The target is a polymerase beta nucleotidyltransferase domain-containing protein from Ectothiorhodospiraceae.

Target sequence: MILEMSDSPLATLLRTRLAEQDAVIAAYLFGSHARGEAGPDSDIDLAVLTTEPMSRSLLDPLARLEMDLSDTPGRRVDLVDLHSAPPDLVHRILRDGHLLLDRDPDRRAVFEVAARNAYFDVLPYLQEYRRGARSH

Starting nanobody (VHH), numbered sequentially along the chain: QVQLVESGGGLVQAGGSLRLSCAASGIPLRFYPMAWYRQDPGKQRALVARISRGGRTNYDDSVKGRFTISRDNAKNTVHLQMNSLKPEDTAVYYCNADPGGDGDDYWGQGTQVTVSS

Co-folded model of the target and the binder:
Amino acid sequence: MILEMSDSPLATLLRTRLAEQDAVIAAYLFGSHARGEAGPDSDIDLAVLTTEPMSRSLLDPLARLEMDLSDTPGRRVDLVDLHSAPPDLVHRILRDGHLLLDRDPDRRAVFEVAARNAYFDVLPYLQEYRRGARSH
Amino acid sequence: QVQLVESGGGLVQAGGSLRLSCAASGIPLRFYPMAWYRQDPGKQRALVARISRGGRTNYDDSVKGRFTISRDNAKNTVHLQMNSLKPEDTAVYYCNADPGGDGDDYWGQGTQVTVSS
Repeated sequence: MILEMSDSPLATLLRTRLAEQDAVIAAYLFGSHARGEAGPDSDIDLAVLTTEPMSRSLLDPLARLEMDLSDTPGRRVDLVDLHSAPPDLVHRILRDGHLLLDRDPDRRAVFEVAARNAYFDVLPYLQEYRRGARSH
Repeated sequence: QVQLVESGGGLVQAGGSLRLSCAASGIPLRFYPMAWYRQDPGKQRALVARISRGGRTNYDDSVKGRFTISRDNAKNTVHLQMNSLKPEDTAVYYCNADPGGDGDDYWGQGTQVTVSS
């Protein structure tokens, strides 16, 4: 459950490269790699929490980091900025993802509380939507 | 409020083509893997095609070479181009957005595709 990929060469490589980026304070592996369902061609899904939202130009800093991370493992890396991600996705990343980097535990905890609150704000609407969709 | 709305279904003769569209509101599709499923009467929904956040596609063997899934993140839409249709493709088709593998997916209402011989 916790740190399921902590000893893998991939996790070590990603952690090392993410740690080179001063703005990244936490990072999570999620998606098929985190669930153990990845195939040979599966993208690597990473979520990052940064010191500031990458709002000036998401294309420049996120795209550059994504390219740099993809070069090292020889696989495509898809980055998600946790500041901009929808509450349902953030909730799933925090619940099911594997923490790769935690440079500032206090700021990460503040973010996680805020994310939990944002998720609970939308949860009743999500539950009603899901009940309707299942009744087909 | 999250809503996925399918369109483009209908009645078509075998060998024909249809293009299904899925328009989303309330969620930005760029963050989610997307898929099309279909459901025969009295059966469970079955995967037809999947497209990752980055655009990588995967197809059920029964539709490979005939169907193409695509996404347009700027318009917040997903499409299924269905060529060389067969009567066996008759089903209700559903758009799906998957935030993660625990069954809390977003689903559309479905669109009927009927292929006559």

All structures and binding effects described here are computational predictions rather than experimental measurements.

For R53->D, the prediction is a large drop in binding. In the starting design, which serves as the first template, R53 of the binder's CDR2 lies against target F30 and forms a salt bridge with target D45. The variant has no reliable bound pose. Aspartate is shorter and reverses the charge, so it probably replaces an attraction to this acidic strand with a repulsion.

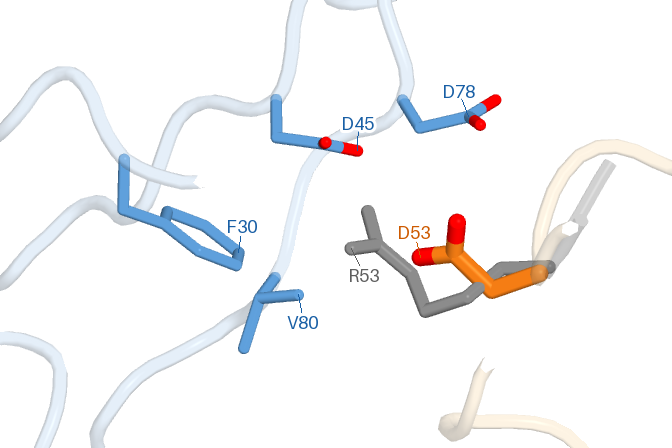
R53->D overlaid on the template pose near target F30, D45, D78 and V80, with the old side chain gray, the new one orange and target residues blue. Dashes in these pictures mark polar contacts in a single prediction; the description keeps to bonds found in a majority of the models.

In the computational screen, D102->W weakens binding markedly. D102, in CDR3, forms salt bridges with the target's helical residues R92 and R95, and with tryptophan there the complex cannot be modelled with confidence. A bulky, neutral ring is presumably a poor substitute for a carboxylate that pairs with two arginines.

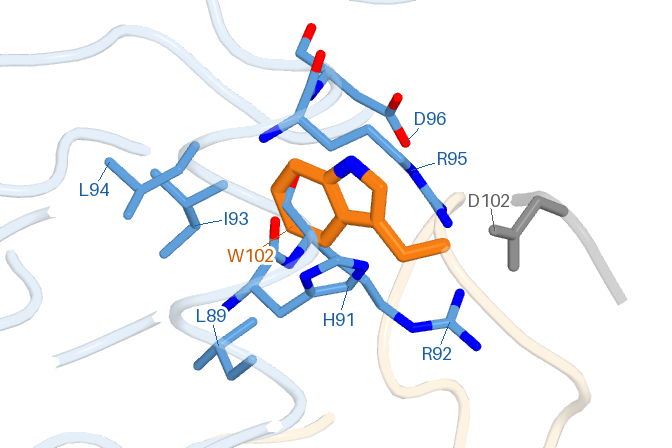
D102->W overlaid on the template pose near target R92, R95 and D96.

Y106->L ranks as a major loss for predicted binding. This CDR3 tyrosine hydrogen bonds to target D88 while resting against target L126 and Y129. Leucine remains hydrophobic but offers neither a hydroxyl nor a flat ring, which may be why no dependable pose emerges.

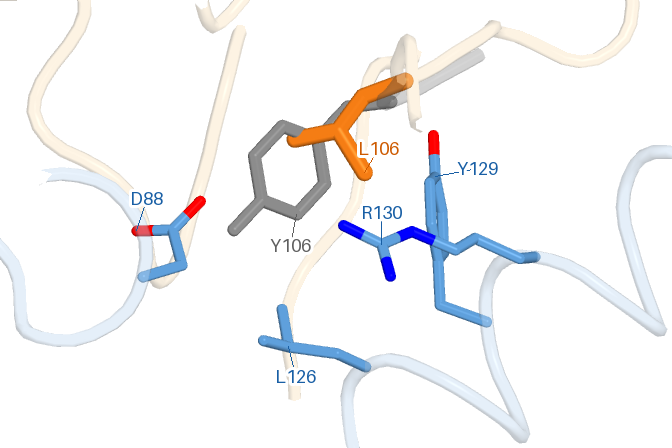
Y106->L with target D88, L126, Y129 and R130.

With G100->S, computed binding rises. The CDR3 glycine makes a backbone hydrogen bond to target R92, whereas the serine only grazes target R35. These contacts do not account for the gain, although serine may usefully limit the flexibility of the loop. The variant becomes the template.

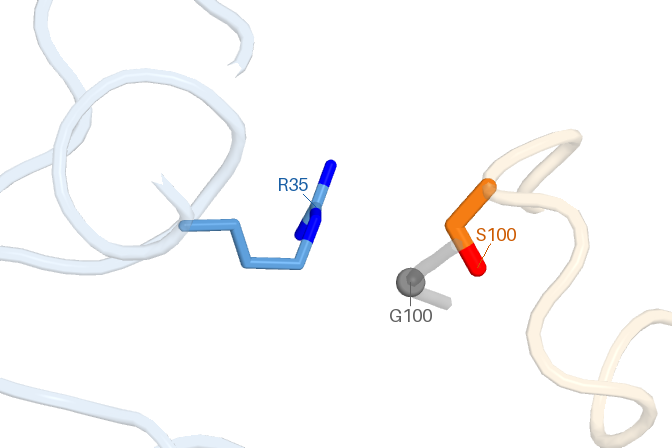
G100->S near target R35, with the previous binder overlaid on the new pose.

P99->L is predicted to weaken binding. In the current template this CDR3 proline has no persistent contact with the target, and leucine merely brushes target D88, R92 and R130. An unfavorable approach of binder D102 to target D96 also disappears, so the contacts leave the decline unexplained. Proline may matter for the shape it imposes on the backbone, and it is retained.

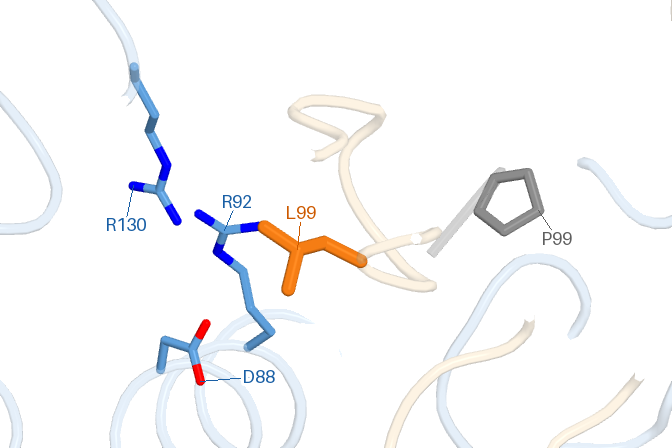
P99->L near target D88, R92 and R130, with the previous binder overlaid on the new pose.

F31->S counts as a gain in modelled binding. The CDR1 phenylalanine covers target V80, S84, A85, P86 and L89, of which serine keeps only P86. The pose shifts, however: binder R53 now lies against target V80, binder S100 meets target F30, and the backbone of binder G101 hydrogen bonds to target R35. In exchange, binder Y32 loses its hydrogen bond to target D88, and R53 no longer packs against target D45. Removing the ring appears to let CDR2 and CDR3 settle more favorably, and S31 joins S100 in the template.

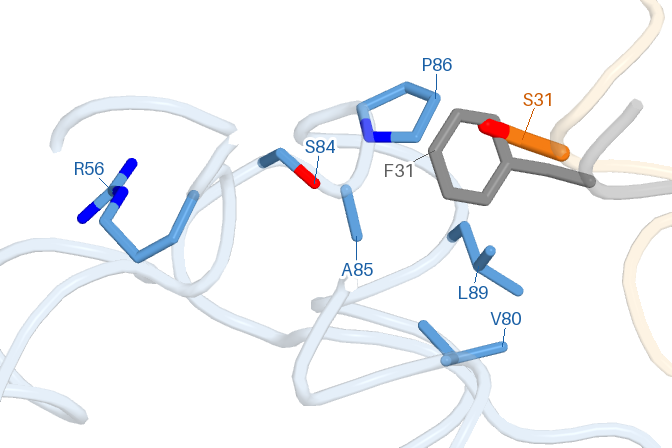
F31->S with target V80, S84, A85, P86 and L89.

The prediction for P99->Q is a steep fall in binding. In the shifted pose, binder P99 rests against target R92, but the glutamine variant cannot be placed reliably. A flexible polar side chain may supply neither the compact packing nor the backbone restraint of proline.

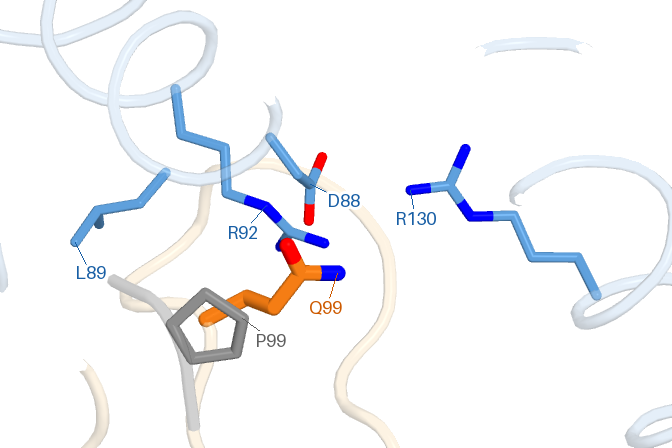
P99->Q overlaid on the template pose near target D88, L89, R92 and R130.

The screen predicts much weaker binding for R56->G. Binder R56, in CDR2, forms a salt bridge with target D43 and lies along target R76, both in loops. Glycine removes the entire side chain, and no credible pose remains. Because charge and bulk disappear together, this variant alone cannot show which matters more.

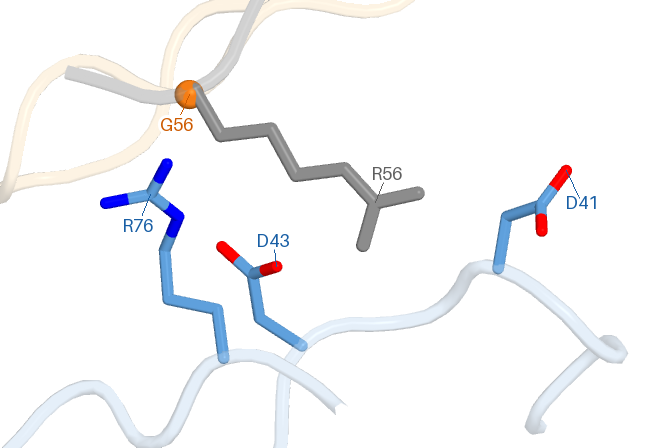
R56->G with target D41, D43 and R76.

R56->Y registers as an improvement in predicted binding. Tyrosine gives up the salt bridge to target D43 but preserves the packing against target R76. Taken with the glycine result, this suggests that the position needs a substantial side chain more than a positive charge. An aromatic ring can stack against an arginine without the repulsion of two like charges. Y56 is carried forward.

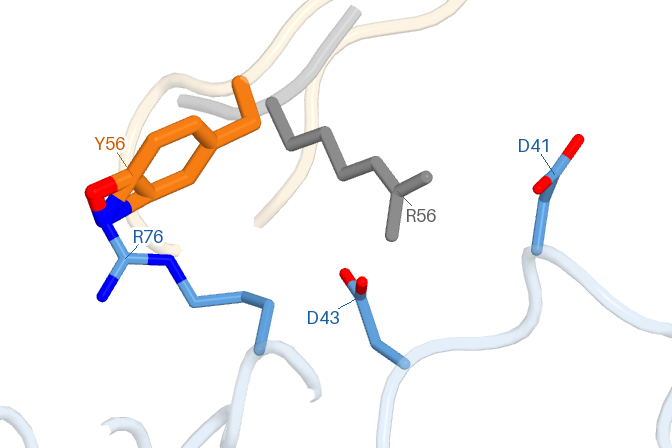
R56->Y with target D41, D43 and R76.

When P99->L is made on this newer template, computed binding stays about level. Proline contacts only target R92, whereas leucine now reaches target D88 and L89 as well. Binder Y32 regains its hydrogen bond to D88, and binder Y106 packs against the same residue. Meanwhile, binder S100 loses its contacts with target F30 and R92, and binder G101 its hydrogen bond to target R35. Gains and losses seem to cancel, and the template keeps proline. The contrast with the earlier leucine variant indicates that the effect of a change can depend on its surroundings.

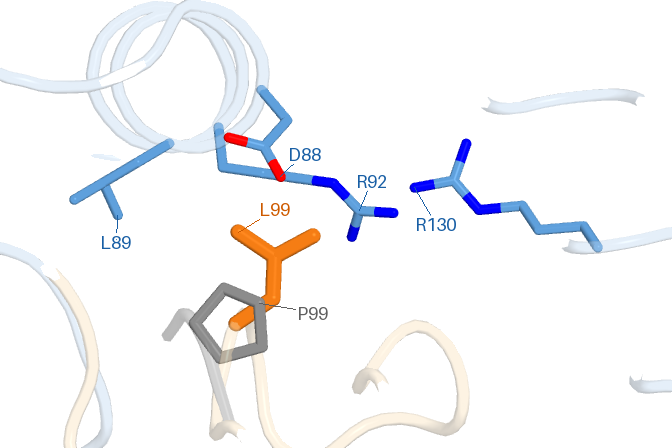
P99->L with target D88, L89, R92 and R130.

Computationally, P28->F weakens binding severely. P28 of CDR1 sits against P86 in a target loop, and the phenylalanine variant yields no trustworthy pose. The larger ring may not fit this close contact, or CDR1 may rely on the rigidity of proline.

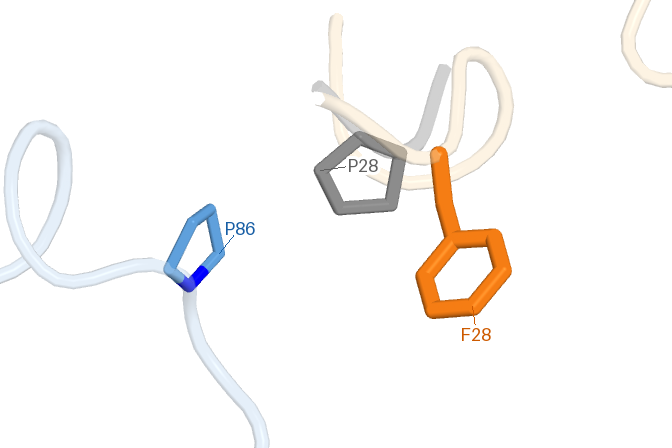
P28->F overlaid on the template pose near target P86.

G101->L is a heavy loss for modelled binding. In place of the glycine's backbone hydrogen bond to target R35, leucine packs against target F30, R92 and I93. Its CDR3 neighbors are disturbed: S100 and D104 both stop packing against R92, and D104 loses its salt bridge to it. The added hydrophobic contact evidently does not make up for disrupting the loop's hold on this arginine.

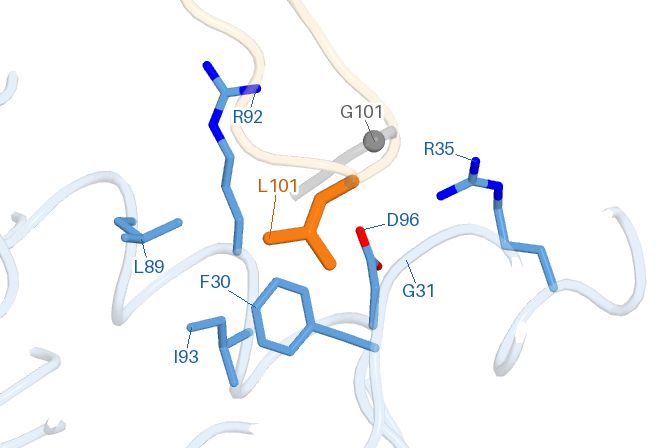
G101->L near target F30, R35, R92 and I93, with the previous binder overlaid on the new pose.

For D102->T, expected binding is sharply down. Binder D102 pairs with target R92 and R95 but also lies near the like-charged target D96. Threonine would remove that repulsion along with both salt bridges, and the variant has no well-defined pose. Since threonine is small, the loss points to the missing charge rather than to crowding.

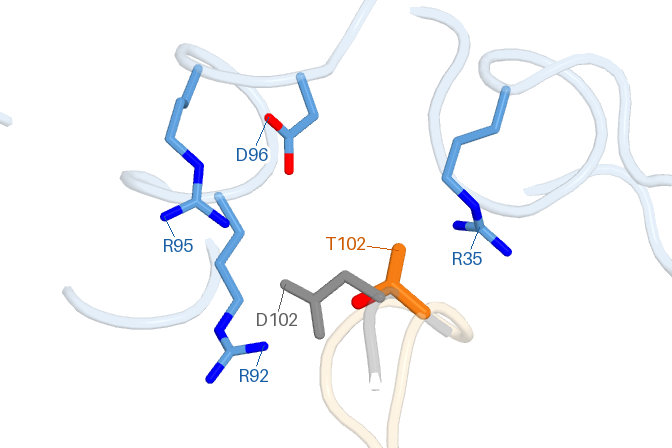
D102->T with target R35, R92, R95 and D96.

In the screen, R53->I is predicted to reduce binding greatly. Binder R53 now forms salt bridges with target D45 and D78 and packs against target F30, D78 and V80. With isoleucine, no convincing pose is found. The earlier loss with aspartate is therefore unlikely to reflect repulsion alone, as this site seems to need both the reach and the positive charge of arginine.

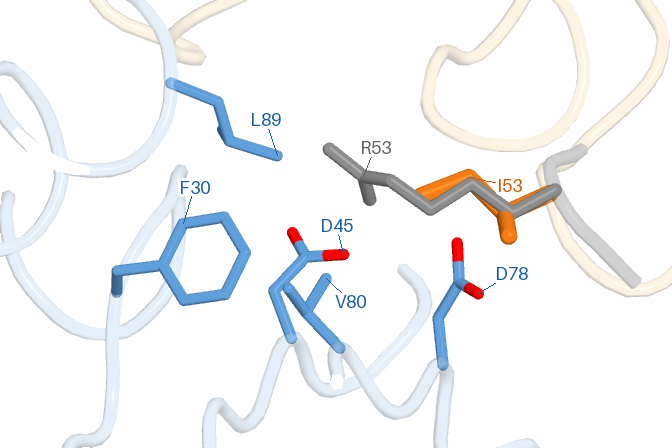
R53->I overlaid on the template pose near target F30, D45, D78 and V80.

S52->N ranks as favorable for predicted binding. The CDR2 serine makes only marginal contact with target D43 and D78, whereas asparagine hydrogen bonds to the first and packs against the second. Its slightly longer side chain probably closes the gap, bringing an amide donor to an acidic surface. N52 enters the template.

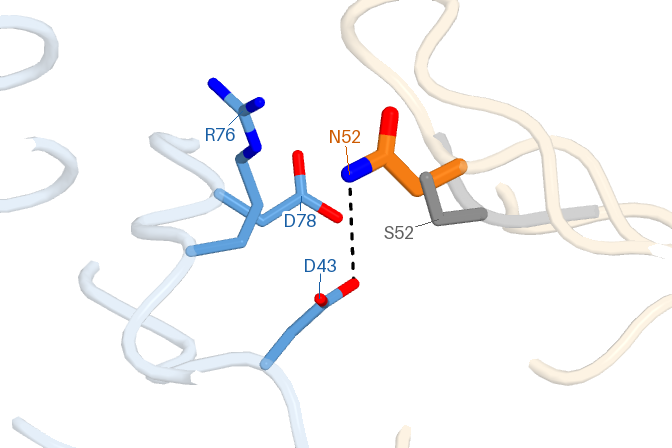
S52->N with target D43, R76 and D78.

With D102->F, computed binding falls substantially. The aspartate's salt bridges to target R92 and R95 are no longer possible, and the pose is again uncertain. Although aromatic rings can interact with arginine, phenylalanine shares the outcome of tryptophan and threonine, and the simplest common explanation is the loss of negative charge.

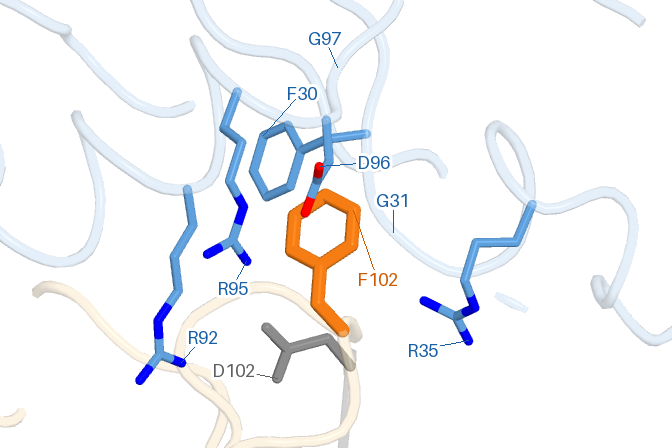
D102->F with target R35, R92, R95 and D96.

P99->S is predicted to weaken binding considerably. Serine exchanges the proline's packing against target R92 for a hydrogen bond to it, while binder G101 loses its backbone hydrogen bond to target R35. The results at position 99 together suggest that proline helps to organize CDR3, a role that neither polar replacement fills and that leucine's extra packing offsets in only one setting. The template is unchanged.

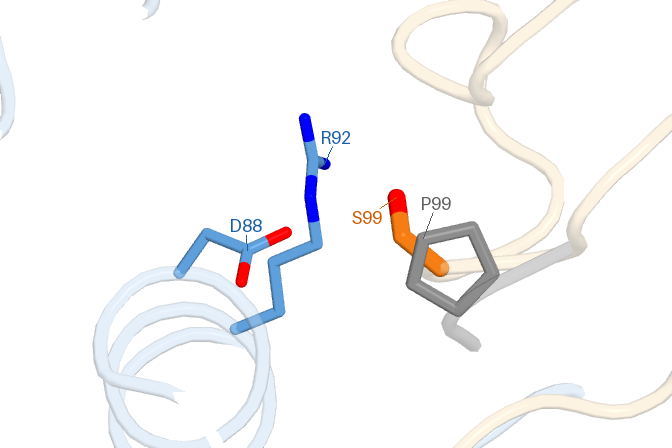
P99->S with target D88 and R92.

The best design overall carries F31->S/S52->N/R56->Y/G100->S. It is predicted to bind far better than the starting nanobody, and its interface is modelled with confidence.

Final sequence: QVQLVESGGGLVQAGGSLRLSCAASGIPLRSYPMAWYRQDPGKQRALVARINRGGYTNYDDSVKGRFTISRDNAKNTVHLQMNSLKPEDTAVYYCNADPSGDGDDYWGQGTQVTVSS

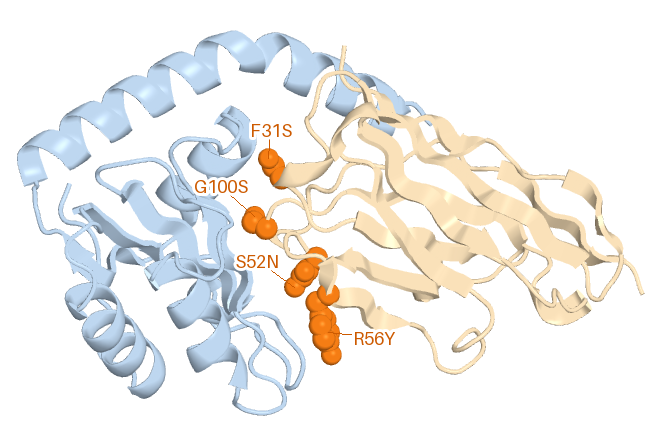
The final complex, with the target pale blue, the binder pale orange and the side chains that differ from the start shown as orange spheres.

The predictions favor a binder that complements two oppositely charged regions of this target. The acidic region formed by target D43, D45 and D78 is best met by CDR2, with a long, positive arginine at 53 and a hydrogen-bonding asparagine at 52, supported by a salt bridge from binder R50 to D43. Beside them, an aromatic side chain at binder position 56 suits target R76. The basic pair of target R92 and R95 calls for a carboxylate at binder position 102, despite the nearby target D96.

Around these charges, the models prefer compact side chains. Binder P99, S100 and G101 fit CDR3 against target F30, R35 and R92, while binder P28 and a small residue at 31 sit against target P86. Binder position 106 favors tyrosine, whose hydroxyl reaches target D88 and whose ring rests on target L126 and Y129. The changes to avoid are those that remove the charge at binder positions 53 or 102, strip the side chain from 56, shrink 106 to leucine, make 99 polar or add bulk at 28 or 101. Extra hydrophobic contact alone does not ensure stronger predicted binding, particularly when it unsettles the neighboring loop residues.